Substitutions in a nanobody directed at putative uridine kinase C227.14

The target was the putative uridine kinase C227.14 of Schizosaccharomyces pombe. Its binding site combined a partly hydrophobic helical surface with a neighbouring strand and loops rich in charged residues. Every structure and binding effect described here was predicted by computation, and none was measured.

Target sequence: MALQVDAPDVSSYDELYNRAVELLKHQQRVLIGLAGGPGSGKSTLCAILAKAWNERFGSEIVKIIPMDGFHYSLEELDRFDNPEKARALRGAEWTFDADLFYSLVRLMKKITDRELYAPSFDHAIGDPVVDDICVEPKNRILIFEGNYLLLNKPPWSDACKLYDIKAYLPVEHSVARARVAHRHLVSGLCATEEEAIERTDRNDMINLTFVEKNMVTPDIVLQQLRLKTVKTSSL

Starting nanobody sequence: QWQLVESGGGLVQAGGSLRLSCTASGFTFKRYYMGWYRQTAGNEREWVALITFGGMTKYADSVKGRFTISRDNAKNTVYLQMNSLKPEDTAVYYCAAIPEPSGDWDHWGQGTPVTVSS

A model of the two together, with the target as the first chain:
């Protein structure tokens, strides 16, 4: 899938690239924290950027580490004070193991000369998979992507001190709401549009608002993808 | 205050074996990679082995095939099995949480000395 390009639409992507490449002149590894709320399209954007930058560089210099691998497992959520609520609100900030995430960010910053591993999330299982993502020394740019990467709350805010570049992908609330509700219908999580919108408002839009009200200032605000010709806009 | 306590070192003849242990307290052990380092007098600590969250292992070239790192999360303990020991393996051995739990830059235990005689 190729980037949708209008002249003003990609200047922020080029700025992010140029800043990362400049830092590579002085350090082995560059950490990018790329945040965006539910429905922002951050995973799609990261995949597009990684592909384009790896092609420009001629190697797999970029590795993406999604925050979704840091969900508490379903077994862990079952040990919460209210497990039914924890499962129902999975995706809220407190349903992620932020301390594990911070531990991994520090690890990846400090150790650059050997293979390291990060957890992933397996959608078929519905749970994290430990040690599933391999990070190699050649992966000199790490993009951490997720809802809460720029949250001004420890330990998320402590991880922000370690990112070399803090990037944010904003999304208009009506666009996010429509995208997330559609995703709930297509996935079969909700049977009707009304149910999908209600669930989106009760969970995903609350999470989006929480991020917007409580985030640190990003270094770069990224332009939204123009997804009219890209099939992932309905996800 | 978190702690790491190494044990199991000693004097051994070349070709022999030792098993080192390191017990951790004061932090959530499973959230950290664990590793072993070693240091000879007048030199910087050198990395020996690491073990990931899920038990995958990596080794320095000088010890690969001879040393085995393992962990027991229920006991908050990491081990280093050292086989086919050489005089060059003589050092003080330290375990470490990776990254360091509190961000303290030099929070090392006392280590456990290993001497390999020829």
């Amino acid at each position: 899938m190729a980037l949708q390009v209008d002249a003003p639409d990609v200047s922020s992507y080029d700025e992010l690239y140029n800043r990362a490449v400049e830092l590579l002149k002085h350090q082995q590894r560059v950490l990018i924290g790329l945040a965006g709320g539910p429905g922002s399209g951050k995973s799609t954007l990261c995949a597009i950027l990684a592909k384009a930058w790896n092609e420009r560089f001629g190697s797999e210099i970029v590795k993406i580490i999604p925050m979704d691998g840091f969900h508490y497992s379903l077994e862990e959520l079952d040990r919460f004070d209210n497990p039914e609520k924890a499962r129902a609100l999975r995706g809220a900030e407190w349903t992620f193991d932020a301390d594990l995430f911070y531990s991994l960010v520090r690890l990846m910053k400090k150790i650059t000369d050997r293979e390291l591993y990060a957890p992933s999330f397996d959608h078929a299982i519905g749970d994290p998979v430990v040690d599933d993502i391999c990070v190699e020394p050649k992966n000199r740019i790490l993009i951490f992507e997720g809802n809460y990467l720029l949250l001004n709350k420890p330990p998320w805010s402590d991880a922000c001190k370690l990112y070399d570049i803090k990037a944010y992908l904003p999304v208009e609330h009506s666009v996010a709401r429509a995208r997330v509700a559609h995703r709930h219908l297509v996935s079969g999580l909700c049977a009707t549009e009304e149910e999908a919108i209600e669930r989106t408002d009760r969970n995903d839009m609350i999470n989006l608002t929480f991020v917007e009200k409580n985030m640190v200032t990003p270094d770069i605000v990224l332009q939204q993808l123009r997804l009219k010709t890209v099939k992932t806009s309905s996800l | 205050q978190w702690q790491l306590v190494e044990s199991g070192g000693g004097l051994v003849q070349a070709g022999g074996s030792l098993r080192l242990s390191c017990t951790a307290s004061g932090f959530t052990f499973k959230r950290y990679y664990m590793g072993w380092y070693r240091q000879t007098a007048g030199n910087e600590r050198e990395w020996v082995a690491l073990i990931t969250f899920g038990g995958m292992t990596k080794y320095a070239d000088s010890v690969k095939g001879r040393f085995t790192i393992s962990r027991d999360n229920a006991k908050n303990t990491v081990y280093l099995q050292m086989n086919s020991l050489k005089p060059e393996d003589t050092a003080v051995y330290y375990c470490a949480a990776i990254p360091e739990p509190s961000g303290d830059w030099d929070h090392w235990g006392q280590g456990t000395p290993v001497t390999v005689s020829s």

Residues were numbered sequentially along each chain, not by an antibody scheme. In the starting model, nanobody Tyr33, Phe53, Ile98 and Pro99 covered a hydrophobic patch formed by target Leu100, Leu104, Leu107, Ile111 and Leu116. Around it, nanobody Lys30, Arg31 and Lys58 formed salt bridges with acidic side chains.

(1) The first mutant changed proline 99 to serine and glutamate 100 to histidine in CDR3, and was predicted to bind far worse than the starting design. Pro99 had rested against target Arg106 and Leu107, while the backbone of Glu100 had hydrogen-bonded to Arg106. The mutant could not be placed reliably on the target. Losing the rigid proline may have loosened the loop, but the two effects could not be separated.

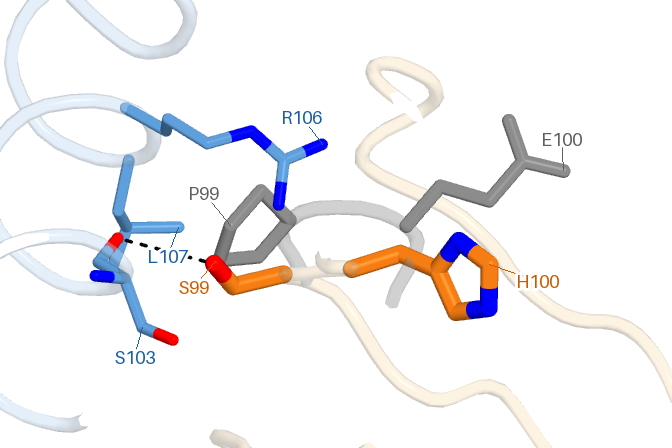
Proline 99 to serine and glutamate 100 to histidine, with old side chains in gray, new ones in orange, and target Ser103, Arg106 and Leu107 in blue. Dashes in these pictures mark polar contacts in a single prediction; the text goes by what most predictions agree on, which may be fewer bonds.

(2) Changing glutamate 100 to asparagine alone was expected to reduce affinity sharply, so the starting design was kept. Again, no dependable binding geometry emerged. Because the original hydrogen bond to target Arg106 came from the backbone, the glutamate side chain may have mattered through loop shape or attraction to nearby positive charges.

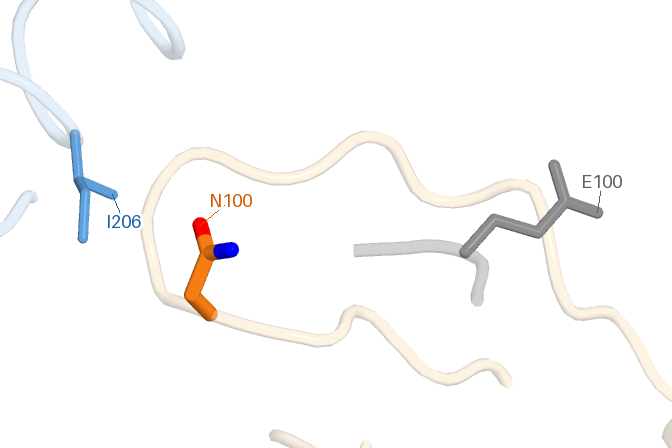
Glutamate 100 to asparagine, with the previous nanobody superimposed on the new pose and target Ile206 shown.

(3) Substitution of lysine 30 to arginine in CDR1 and lysine 58 to isoleucine in CDR2 was predicted to boost binding, and this mutant became the best design so far. The salt bridge from position 30 moved from target Glu76 to Asp97. Ile58 gave up the lysine's salt bridge to target Glu115 but lay against both that residue and Tyr117, whose ring suits a hydrophobic partner. Nanobody Thr52 also settled against target Tyr117 and Asp131, and Glu100 gained a salt bridge to target Lys110. Neither substitution could be credited alone.

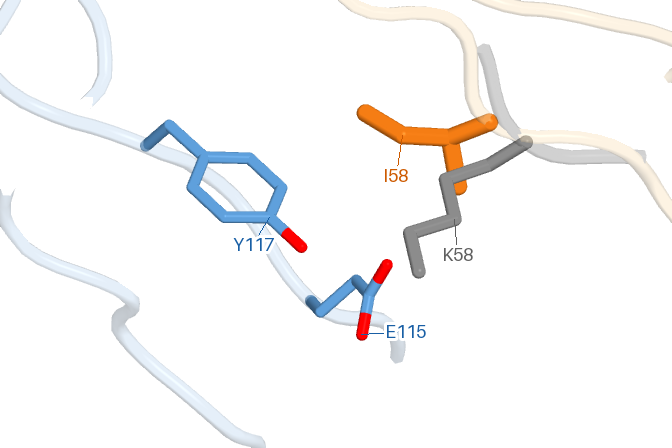
Lysine 58 to isoleucine, beside target Glu115 and Tyr117.

(4) Changing glycine 54 to lysine in CDR2 was predicted to destabilize the complex severely relative to the best design so far. The glycine had only grazed target Val130 and Asp131, and the mutant's position was too uncertain to assign contacts. Glycine permits backbone angles that other residues resist, which this loop may have needed.

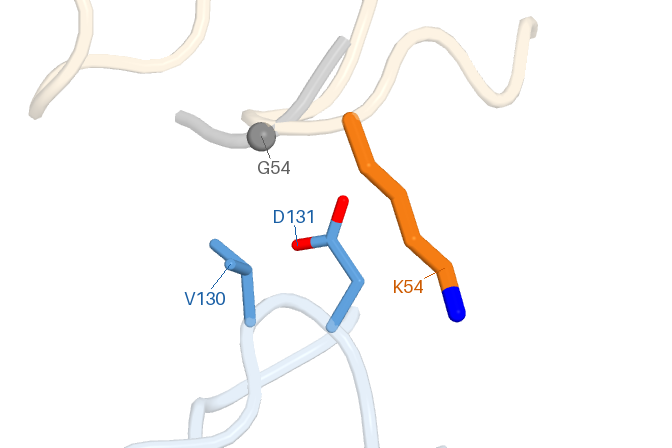
Glycine 54 to lysine, with target Val130 and Asp131.

(5) A mutant combining threonine 52 to valine with isoleucine 58 back to lysine was predicted to bind far worse. In CDR2, Thr52 had hydrogen-bonded to target Asp131, and both original residues had contacted target Tyr117. No trustworthy model of the new interface was obtained. Valine resembles threonine in shape but lacks its hydroxyl, so loss of that bond was a plausible cause, although the reversion may also have contributed.

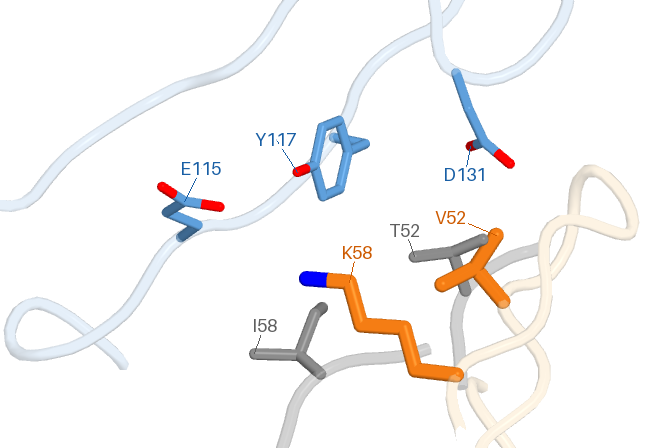
Threonine 52 to valine and isoleucine 58 to lysine, with target Glu115, Tyr117 and Asp131.

(6) Substitution of glycine 55 to tyrosine in CDR2 was expected to reduce affinity greatly. Gly55 had made only marginal contact with target Asp131, and the mutant had no well-defined placement. As at position 54, the loop may have depended on a small, flexible residue.

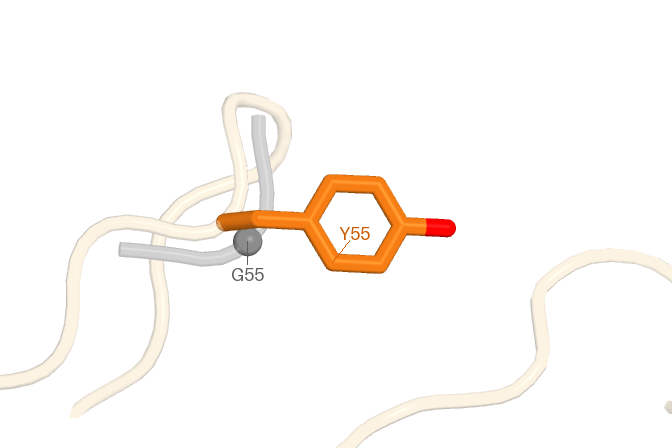
Glycine 55 to tyrosine, with the previous nanobody superimposed on the new pose.

(7) Changing leucine 50 to glutamine in CDR2 left predicted binding about the same, and the substitution was not kept. Leu50 had just brushed target Arg114 and Leu116. Gln50 lay along Arg114 and hydrogen-bonded to it and to the backbone of target Glu115. Nanobody Tyr37 also gained a bond to Arg114, while Thr52 lost its packing against target Asp131. The new bonds may only have repaid the cost of removing water from polar groups.

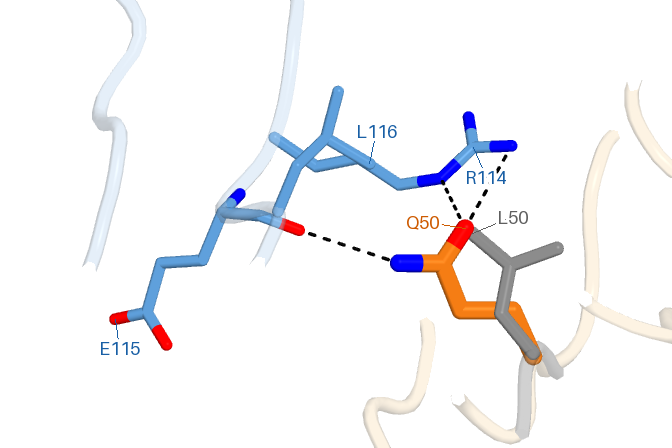
Leucine 50 to glutamine, beside target Arg114, Glu115 and Leu116.

(8) At the same position, leucine 50 to phenylalanine was predicted to stabilize the complex slightly and was carried forward. Where leucine had scarcely reached the target, the larger ring pressed against target Ile111, Arg114 and Leu116. It probably filled space at the edge of the hydrophobic patch without burying a polar group.

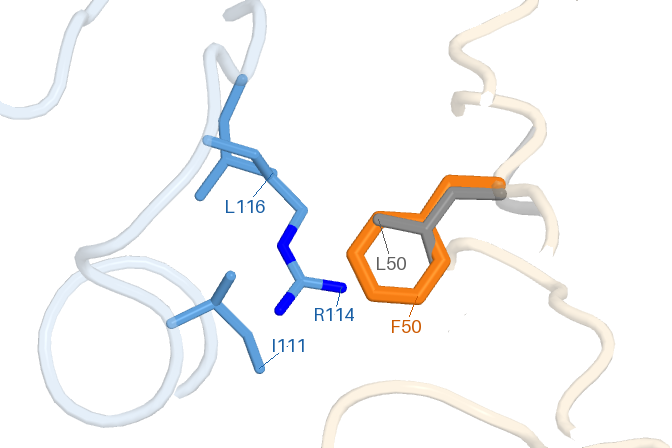
Leucine 50 to phenylalanine, beside target Ile111, Arg114 and Leu116.

(9) Substitution of arginine 31 to leucine in CDR1 was expected to leave affinity essentially unchanged, and arginine was retained. Leucine lost the salt bridges to target Asp97 and Asp99 and a hydrogen bond to target Tyr72. It preserved the packing against target Asp99 and Leu100 and the backbone hydrogen bond to target Ser103. These shared contacts may have mattered more than charge, although a new salt bridge from nanobody Asp106 to target Lys110 could have compensated.

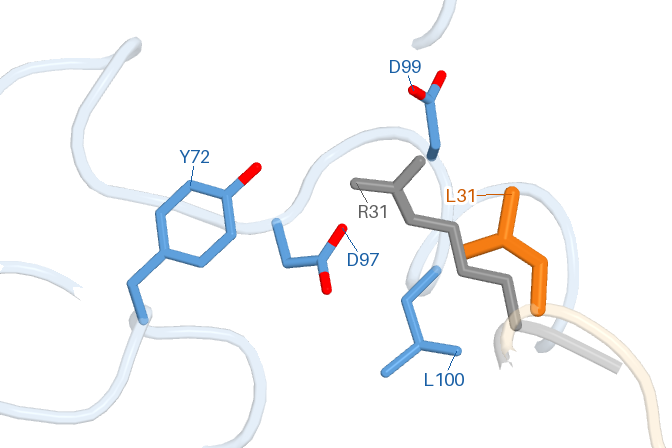
Arginine 31 to leucine, with target Tyr72, Asp97, Asp99 and Leu100.

(10) Changing glycine 103 to phenylalanine in CDR3 was predicted to diminish binding. Glycine had lightly touched target Arg106, whereas the ring lay against target Arg106, Lys110 and Leu162. Other contacts appeared too, but nanobody Pro99 lost its packing with target Ser103 and Leu107, as did Thr52 with target Tyr117. The added bulk may have shifted the nanobody, trading central contacts for peripheral ones.

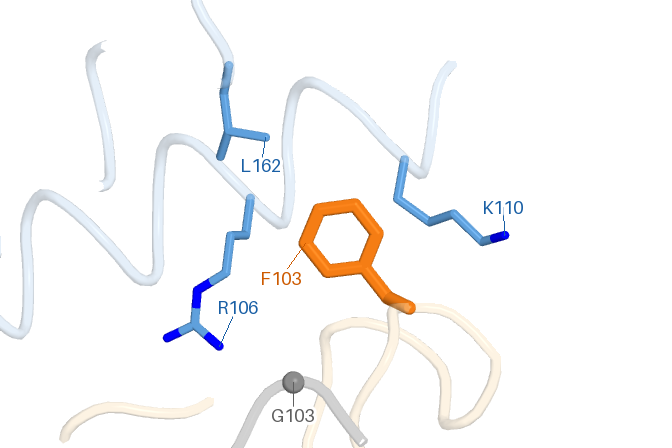
Glycine 103 to phenylalanine, with the previous nanobody superimposed on the new pose and target Arg106, Lys110 and Leu162 shown.

(11) Substitution of methionine 56 to lysine in CDR2 was expected to enhance affinity, making this mutant the best design so far. Both residues lay against target Tyr117 and Asp131 and made a backbone hydrogen bond to Asp131, so the contacts did not explain the gain. A positive charge near the aspartate may have helped, although no salt bridge was modelled.

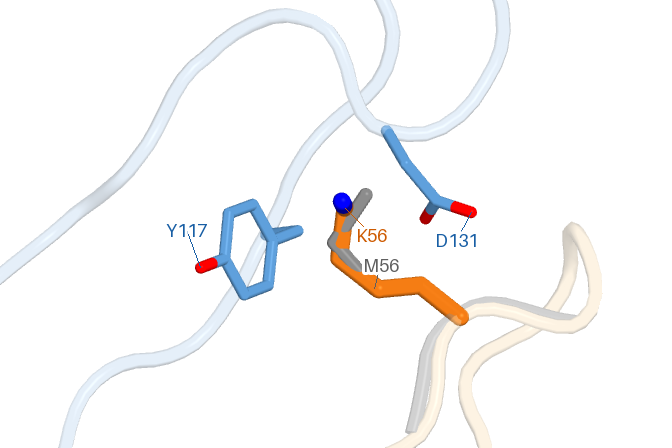
Methionine 56 to lysine, beside target Tyr117 and Asp131.

(12) With isoleucine 98 changed to phenylalanine and glutamate 100 to glutamine in CDR3, the nanobody was predicted to bind worse. Phe98 kept contact with target Ile111 but lost Leu107, as did neighbouring Pro99. Gln100 lacked the backbone hydrogen bond to target Arg106 and only skimmed that residue and Lys110. Nanobody Arg31 and Phe50 also lost contacts. The pair appeared to unseat CDR3 from the helix, though the share of each was unknown.

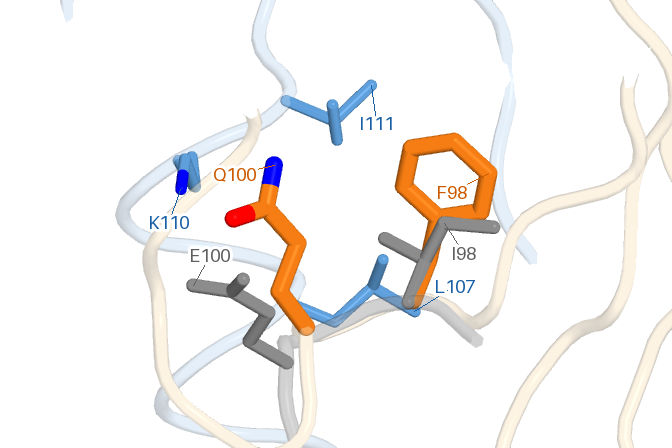
Isoleucine 98 to phenylalanine and glutamate 100 to glutamine, with target Leu107, Lys110 and Ile111.

(13) Changing lysine 56 to valine was predicted to diminish binding drastically. Valine still met target Tyr117 and Asp131, but the backbone hydrogen bond to Asp131 now came from nanobody Gly54 instead. Nanobody Phe50, Thr52 and Ile98 lost packing with target Leu116, Asp131 and Ile111, respectively. Since uncharged methionine had been tolerated here, valine's short, branched shape probably added to any cost of losing the charge.

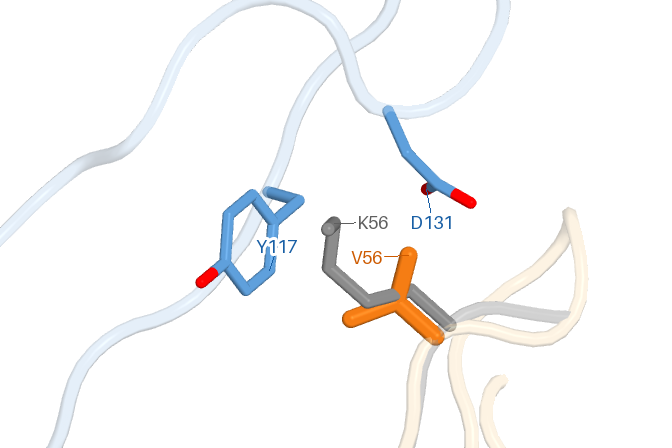
Lysine 56 to valine, beside target Tyr117 and Asp131.

(14) Combining phenylalanine 50 to leucine with glycine 54 to lysine was predicted to destabilize the complex greatly. Leu50 retained packing with target Arg114 but not Ile111 or Leu116. Lys54 reached target Val130, while nanobody Arg30 and Arg31 lost their salt bridges to target Asp97. The earlier single substitutions, with a slight effect at position 50 and a large one at 54, suggested that losing the glycine was the main cause.

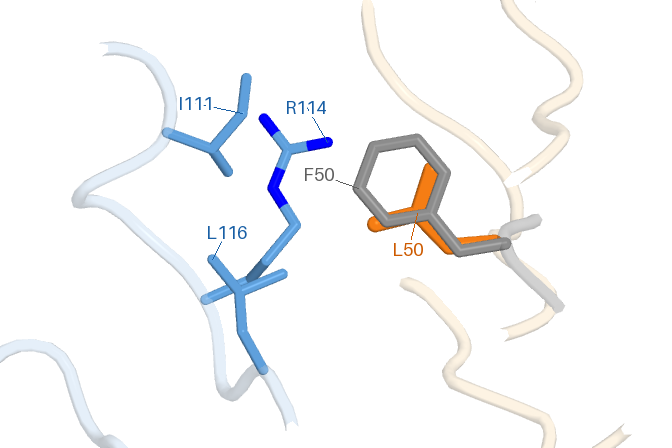
Phenylalanine 50 to leucine, with target Ile111, Arg114 and Leu116.

The best design overall was mutant 11, which was predicted to bind far better than the start. It carried lysine 30 to arginine, leucine 50 to phenylalanine, methionine 56 to lysine and lysine 58 to isoleucine. Its interface was modelled with confidence, with Arg30 bridging to both Glu76 and Asp97 of the target.

Final nanobody sequence: QWQLVESGGGLVQAGGSLRLSCTASGFTFRRYYMGWYRQTAGNEREWVAFITFGGKTIYADSVKGRFTISRDNAKNTVYLQMNSLKPEDTAVYYCAAIPEPSGDWDHWGQGTPVTVSS

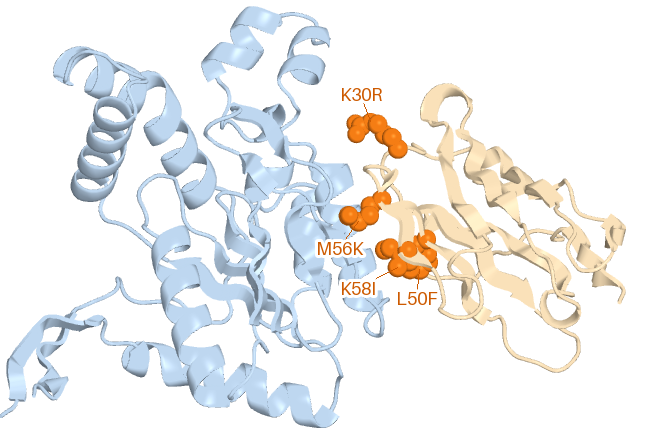
The whole final complex, with the target in pale blue, the nanobody in pale orange and side chains that differ from the start as orange spheres.

Overall, the predictions favored a binder that covered the target's hydrophobic patch with Ile98, Pro99 and the unvaried aromatics Tyr33 and Phe53, with a slight benefit from a ring at position 50. Near target Tyr117 and Asp131, they favored a long, positive side chain at 56 and, on evidence from paired substitutions only, a hydroxyl at 52 and a hydrophobic residue at 58. Arginines at 30 and 31 complemented the target's acidic residues, although leucine served about as well at 31. Glutamate was preferred at binder position 100, near target Arg106 and Lys110. The changes to avoid were large side chains in place of glycines 54, 55 and 103, valine at 56, and substitutions that drew CDR3 away from target Leu107.